Client: The target is a DUF3263 domain-containing protein from Rhodococcus.

Target sequence: MDSYDQALLDFALQWSAYGGGDYCIFTEFGIPPVTFYERVLGMVEKRFASGLDLPTKQHLQDHCLAKLSILQISMPTA

Starting nanobody: QVQLVESGGGLVQAGGSLRLSCAASGFTISSSLAAWYRQAPGKEREWVAAIQADGSLTRYADSVKGRFTISRDNAKNTVYLQMNSLKPEDTAVYYCNVEIPITEPDMIWYWGQGTQVTVSA

A model of the two together, with the target as the first chain:
């Protein structure tokens, strides 16, 4: 895992207990929150994502899935 | 009656330009980060550009830097994507995405329906 990916994981870990730090993601990483959570989720699903124990990986996975579920609201049709 | 409506797509030849608009109604986007995404057939959705609520920070995917410009007019409740020097690989459905702060630490993101951009060789 490269240093950029590690920084994304570290930020997600740091802020997940506080609801995620979503307002800071764009200024910190230059990517929108949807893209941020997609990248973090991809990393925790890979078996090569070392440095995290299983409960931590599951926590981040659950956090990212919850965020992406909330963030992906379809437009009203009417 | 919350809506995001993208417009400005179409068929254009390579080297040409298009300006996409994303107009919001039923809610105010002036406190929202806005972004453009695109999805070509058979490919995963790809981030294109994003702009901070006050316009003070813009960022672009490497594939579009120097060619595309994101902007916003908060008085018109609208976000724009100016696309210059278009290439066939820019062909995709373009989606507007805005984040809406809620009372929780979480946010809600609204997506538009998409507007087709087709760039012919």
């Amino acid at each position: 895992m490269d240093s950029y990916d590690q920084a994304l994981l570290d930020f997600a870990l740091q802020w997940s207990a506080y609801g995620g730090g979503d307002y800071c993601i764009f200024t910190e990483f230059g990517i929108p929150p949807v893209t941020f959570y997609e990248r973090v989720l991809g990393m925790v699903e890979k078996r090569f994502a070392s440095g995290l124990d299983l409960p931590t990986k599951q926590h981040l996975q659950d956090h990212c899935l919850a965020k992406l579920s909330i963030l992906q609201i379809s437009m009203p049709t009417a | 009656q919350v809506q995001l409506v993208e417009s400005g797509g179409g068929l254009v030849q390579a080297g040409g330009s298009l300006r996409l608009s994303c107009a919001a109604s039923g809610f105010t986007i002036s406190s929202s980060l806005a972004a453009w995404y695109r999805q070509a057939p058979g490919k995963e959705r790809e981030w294109v550009a994003a702009i901070q609520a006050d316009g003070s920070l813009t960022r672009y995917a490497d594939s579009v830097k120097g060619r595309f410009t994101i902007s916003r007019d908060n008085a018109k409740n609208t976000v724009y994507l100016q696309m210059n020097s278009l290439k066939p690989e820019d062909t995709a459905v373009y989606y507007c995405n805005v984040e809406i702060p809620i009372t929780e630490p979480d946010m809600i993101w609204y997506w538009g329906q998409g507007t087709q951009v087709t760039v012919s060789a």

Consultant: All structures and binding effects discussed here are predicted by computation, and none is measured.

Client: Numbering each chain sequentially, what does p.Leu33Glu in the binder's CDR1 do?

Consultant: Predicted affinity decreases sharply. Binder Leu33 rests against target Phe26 and Pro32, whereas the glutamate variant cannot be placed reliably on the target. Burying a carboxylate against those nonpolar rings is probably costly. The starting design remains the current lead.

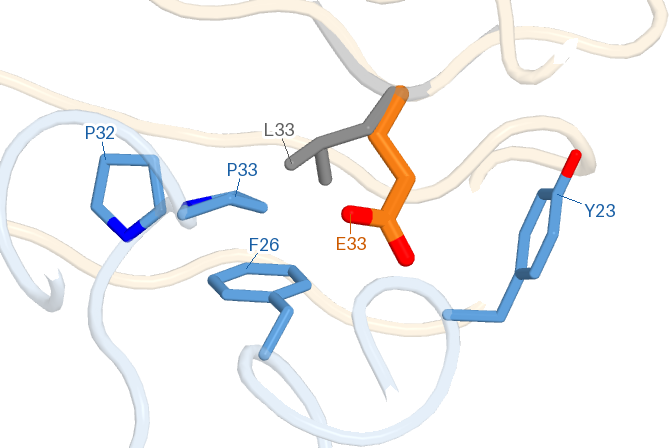
The p.Leu33Glu variant is overlaid on the earlier pose, with the old side chain gray, the new one orange, and target Tyr23, Phe26, Pro32 and Pro33 blue. The close-ups each come from a single predicted structure, whose polar contacts are dashed; the text follows the consensus of the predictions, so the two can differ.

Client: What about p.Leu57Phe + p.Glu99Arg + p.Ile102Pro?

Consultant: This variant is predicted to bind far worse and is dropped. In CDR2, Leu57 lies against target Phe26 and Thr27, while CDR3 residues Glu99 and Ile102 have no stable partner. Phenylalanine might crowd the surface, or proline might distort the loop, but with three changes and an uncertain pose, the cause stays open.

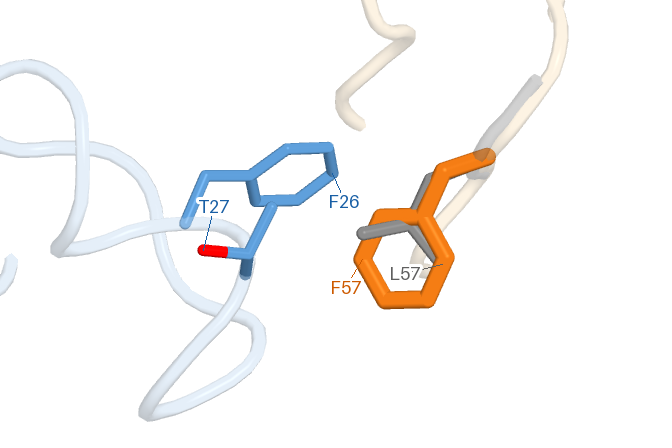
Here p.Leu57Phe is superimposed on the earlier pose beside target Phe26 and Thr27.

Client: And p.Asp106Asn in CDR3?

Consultant: It is predicted to be neutral, so the current lead stands. Binder Asp106 forms a salt bridge with target Lys67 but also sits near the negatively charged target Asp22. Asparagine only grazes target Lys67 and Ile70. Removing the charge may cancel an attraction and a repulsion together.

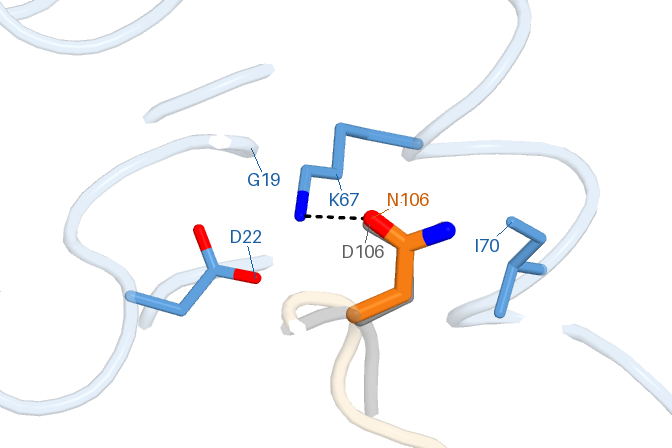
The p.Asp106Asn site is shown with target Gly19, Asp22, Lys67 and Ile70.

Client: How does p.Asp106Gly + p.Ile108Leu + p.Tyr110Phe fare?

Consultant: Predicted affinity is essentially unchanged, and these CDR3 substitutions are not kept. Glycine also removes both charge interactions. Leu108 preserves the contact with target Ile73, and Phe110 keeps that same partner while trading target Met75 for Ser74. Binder Leu33 loses its contact with target Pro32, without evident net cost.

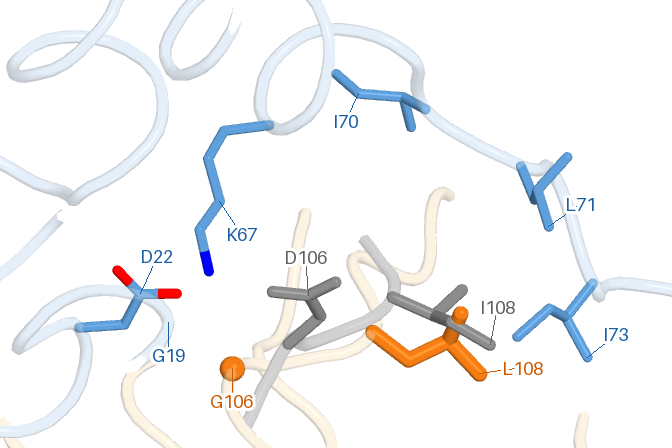
This view shows p.Asp106Gly + p.Ile108Leu with target Asp22, Lys67, Ile70, Leu71 and Ile73.

Client: What happens with p.Ile51Gly + p.Pro105Arg + p.Asp106Asn?

Consultant: The combination is computed to be neutral, leaving the current lead in place. CDR2 position 51 only skims target Phe26 with either residue. Arg105, replacing a proline with no stable contact, brushes target Tyr18 and Tyr23, and Asn106 gives up the salt bridge for a light touch on Tyr23. Binder Glu99 gains a contact with target Pro33, but no overall benefit follows.

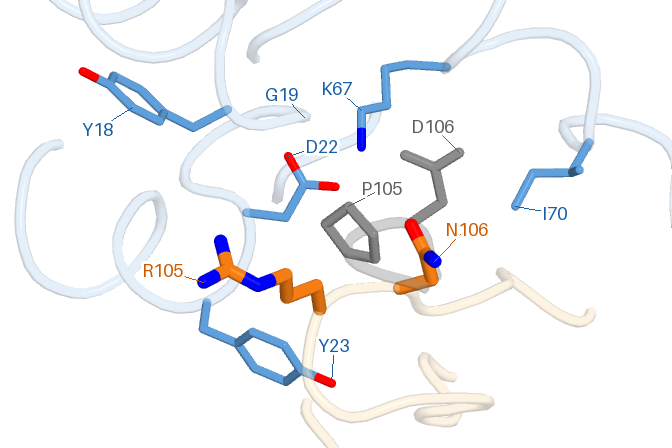
Target Tyr18, Asp22, Tyr23 and Lys67 are drawn around p.Pro105Arg + p.Asp106Asn.

Client: And p.Pro105His alone?

Consultant: It is predicted to bind about as well and is not adopted. The histidine lies loosely near target Tyr18, Gly19, Gly20, Asp22, Tyr23 and Lys67 without settling against any, while binder Ile108 loses its contact with target Ile73.

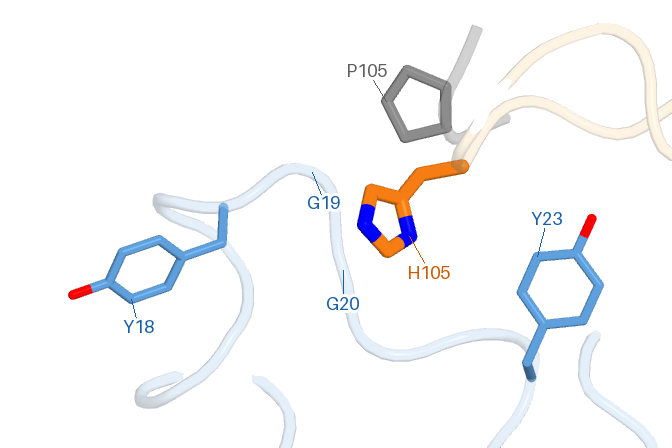
The p.Pro105His substitution appears with target Tyr18, Gly19, Gly20 and Tyr23.

Client: What does p.Leu33Arg + p.Leu57Tyr + p.Tyr110Met do?

Consultant: It is predicted to weaken binding, so the starting design stays. Both binder leucines contact target Phe26, and Tyr110 meets target Ile73 and Met75. The variant has no dependable pose for comparison. As with glutamate, a charge at binder position 33 may suit the nonpolar patch poorly, although the other substitutions could contribute.

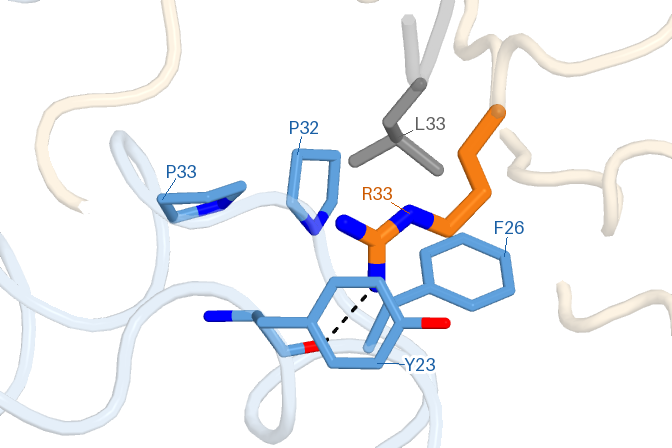
Target Tyr23, Phe26, Pro32 and Pro33 are shown around p.Leu33Arg.

Client: How about p.Arg59Gln + p.Glu99Tyr + p.Asp106Asn?

Consultant: Predicted affinity increases greatly, and this variant becomes the current lead. Where Glu99 has no stable partner, Tyr99 lies against target Pro32, Pro33 and Val34 and hydrogen-bonds to the Val34 backbone. Asn106 contacts target Gly19 and replaces the salt bridge to target Lys67 with a hydrogen bond. In CDR2, Gln59 retains the arginine's contacts with target Phe26 and Gly30.

Elsewhere, binder Tyr95, Glu104 and Pro105 gain contacts with target Met75, Tyr23 and Gly21, respectively. Binder Ile108 and Tyr110 release target Ile73, and Trp111 releases target Gln72. Tyr99 is a plausible driver, since aromatic rings fit well against prolines and p.Asp106Asn alone is computed to be neutral, but no variant isolates it.

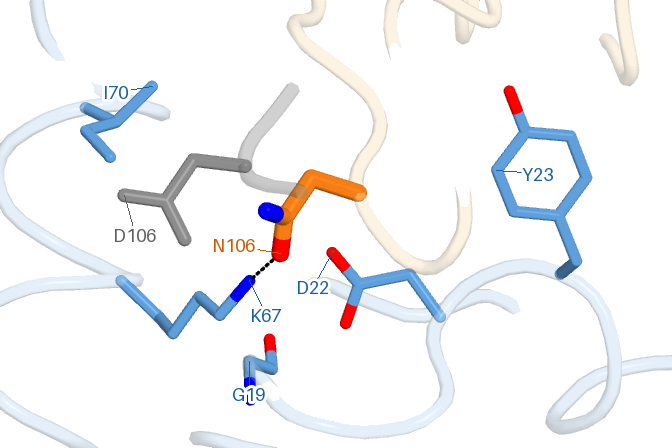
The p.Asp106Asn substitution is drawn with target Gly19, Asp22, Tyr23, Lys67 and Ile70.

Client: On that background, what about p.Gln52Asp + p.Thr103Ser + p.Ile108Leu?

Consultant: The set is computed to be unfavorable and is discarded. CDR2 position 52 still meets target Phe26, Ser103 loses threonine's faint contact with target Tyr23, and position 108 has no stable partner either way. The cost may lie elsewhere: binder Tyr99 loses its hydrogen bond to target Val34, and binder Pro105 loses both its contact with target Gly21 and its backbone hydrogen bond with target Asp22.

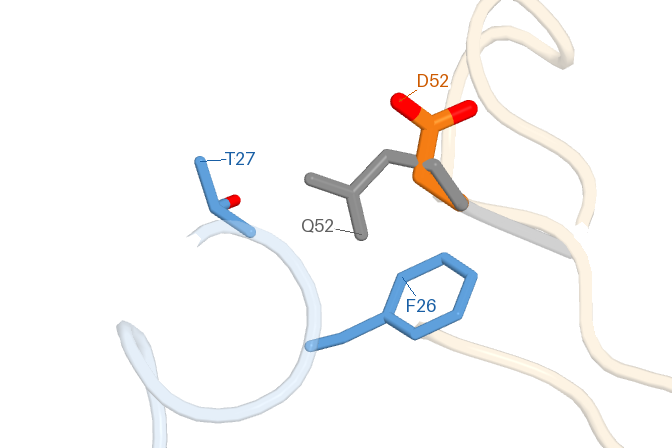
Here p.Gln52Asp is seen beside target Phe26 and Thr27.

Client: And p.Ile102Phe + p.Pro105His + p.Tyr110Phe?

Consultant: This variant is predicted to bind better and takes over as the current lead. His105 exchanges proline's contacts with target Gly19 and Gly21 for the aromatic Trp15 and Tyr18, keeping the backbone hydrogen bond with target Asp22. Phe102 preserves a backbone hydrogen bond to target Tyr23. Phe110 rests on target Gln72, whereas tyrosine only grazes target Ser74. Binder Thr103 gains a backbone hydrogen bond to target Tyr23, while binder Tyr95 and Glu104 lose their packing.

Contact between rings may help, but p.Pro105His alone is predicted to be neutral in the starting design. Any benefit from it would therefore seem to depend on the surrounding substitutions.

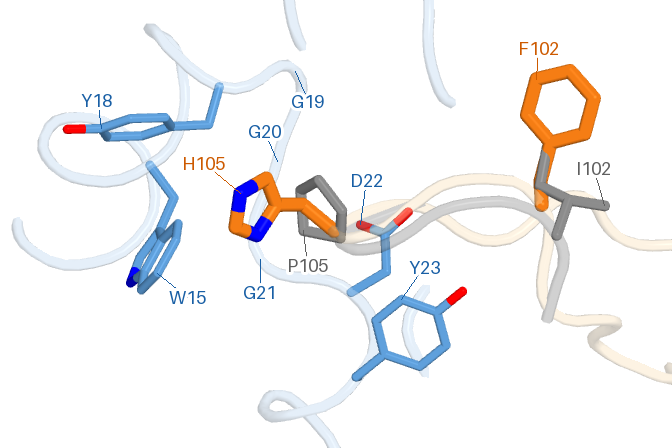
This close-up shows p.Ile102Phe + p.Pro105His with target Trp15 and Tyr18 through Tyr23.

Client: What comes of p.Thr103Ser + p.Glu104Lys + p.Ile108Leu?

Consultant: Predicted affinity holds steady, and the current lead is retained. Ser103 keeps the backbone hydrogen bond to target Tyr23, which binder position 104 only brushes with either charge. Position 108 shifts a marginal contact from target Gln72 to Ile70.

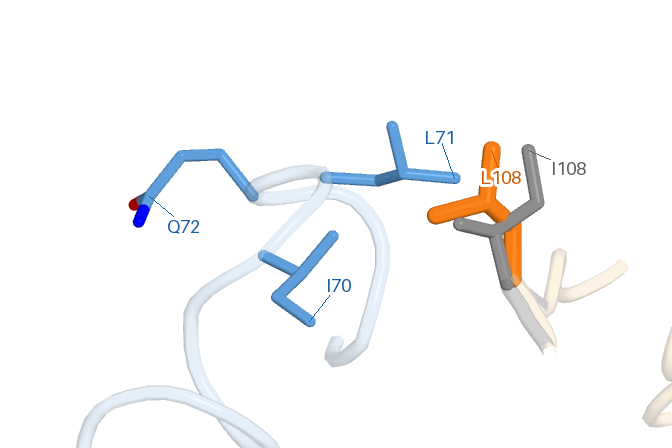
The p.Ile108Leu site appears with target Ile70, Leu71 and Gln72.

Client: How does p.Leu33Val + p.Ala50Ile + p.Leu57Val compare?

Consultant: It is predicted to be strongly deleterious and is not kept. All three original residues contact target Phe26, with Leu33 also meeting target Pro33, Ala50 in CDR2 meeting Pro32, and Leu57 meeting Thr27. No reliable pose emerges for the variant. The replacements are all hydrophobic, so shape probably matters too: the valines may fall short, or isoleucine may overfill the alanine's space.

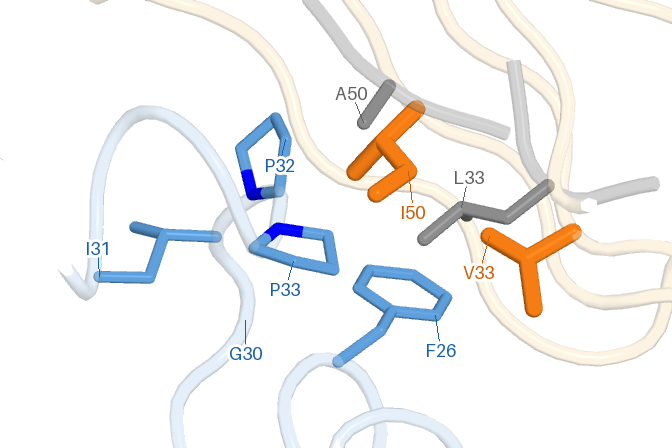
Target Phe26 and Gly30 through Pro33 are drawn around p.Leu33Val + p.Ala50Ile.

Client: What about p.Thr103Ser by itself?

Consultant: It is computed to be neutral, so threonine stays. Both residues hydrogen-bond to target Tyr23 through their backbone, which presumably makes threonine's extra methyl group dispensable.

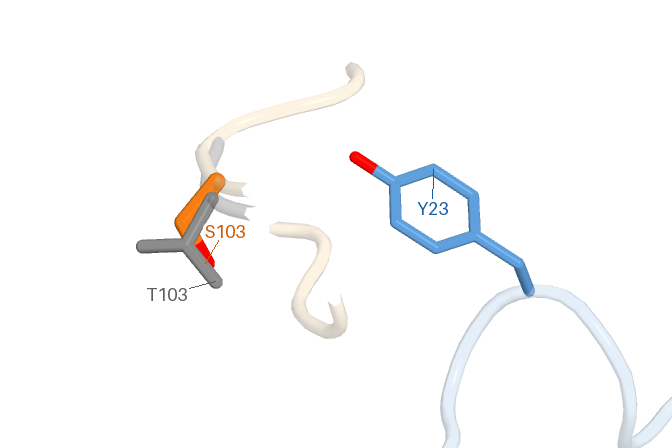
The p.Thr103Ser substitution is shown beside target Tyr23.

Client: And p.Gln52Asp alone?

Consultant: Predicted binding is about the same, and glutamine is retained. Either side chain lies against target Phe26. Aspartate is thus tolerated here, so the earlier unfavorable set containing it may reflect the combination of substitutions or the different background.

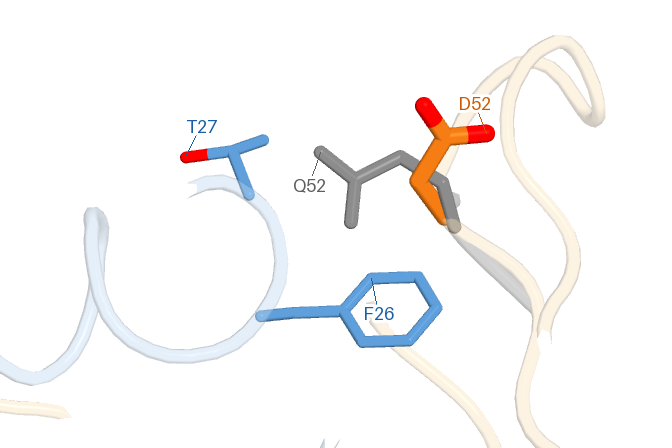
Target Phe26 and Thr27 accompany p.Gln52Asp in this view.

Client: What does p.Glu104Lys do on its own?

Consultant: The charge reversal is predicted to be neutral and is not carried forward. Both side chains make only glancing contact with target Tyr23, suggesting that charge matters little at this CDR3 position.

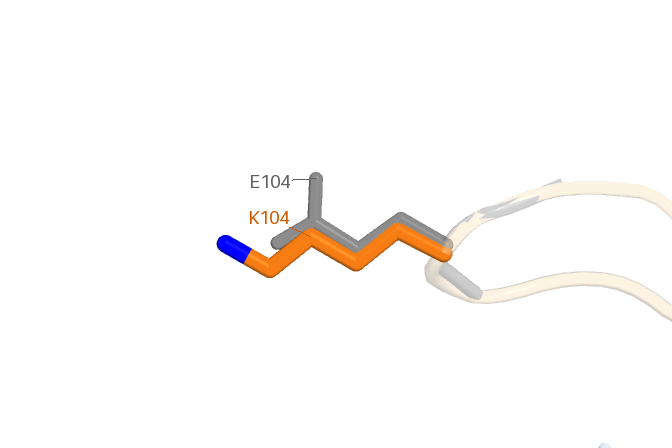
The p.Glu104Lys site has no target residue close enough to be drawn.

Client: And p.Asn106Ser?

Consultant: It is predicted to strengthen binding, making this variant the current lead. Binder Asn106 rests against target Gly19 and hydrogen-bonds to its backbone. Serine gives up both interactions and keeps only the bond from its own backbone to target Tyr23. The contacts do not explain the gain, though a smaller polar residue might let the loop sit more comfortably.

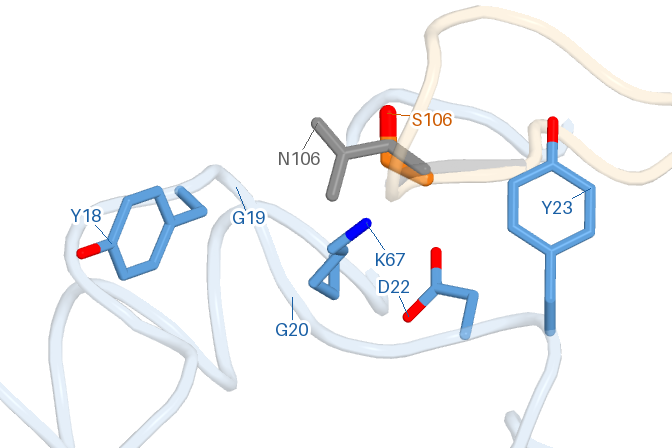
Here p.Asn106Ser is shown with target Tyr18, Gly19, Gly20, Asp22, Tyr23 and Lys67.

Client: Which design is best overall?

Consultant: The one carrying p.Arg59Gln + p.Glu99Tyr + p.Ile102Phe + p.Pro105His + p.Asp106Ser + p.Tyr110Phe. It is predicted to bind far better than the starting nanobody, with a confidently modelled interface.

Final sequence: QVQLVESGGGLVQAGGSLRLSCAASGFTISSSLAAWYRQAPGKEREWVAAIQADGSLTQYADSVKGRFTISRDNAKNTVYLQMNSLKPEDTAVYYCNVYIPFTEHSMIWFWGQGTQVTVSA

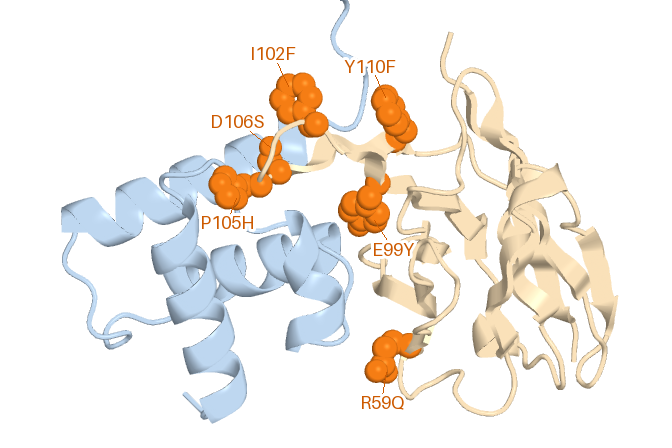
The whole final complex shows the target in pale blue, the binder in pale orange, and side chains that differ from the start as orange spheres.

Client: What does this target want from a binder?

Consultant: The predictions favor a closely fitted nonpolar surface over target Phe26, Pro32 and Pro33, supplied by binder Leu33, Ala35, Trp47, Ala50 and Leu57. The best design extends it with Tyr99, which offers both a ring and a hydrogen bond to target Val34. Binder Trp109 and Trp111 also cover that valine. From the framework, Tyr37 hydrogen-bonds to target Thr35, and Arg45 forms a salt bridge with target Glu38.

Around target Asp22 and Tyr23, the favored CDR3 makes hydrogen bonds through its backbone at positions 102, 103 and 105 to 107. It places a histidine ring at 105 against target Trp15 and Tyr18, and serine is preferred to asparagine at 106. Binder positions 52, 103, 104 and 108 tolerate the tested substitutions in the later background but offer no predicted gain.

The predictions argue against a charge at binder position 33, most directly glutamate, and against reshaping positions 33, 50 and 57 together. Every variant that alters binder Leu33 or Leu57 is predicted to bind worse, although Leu57 is never changed alone.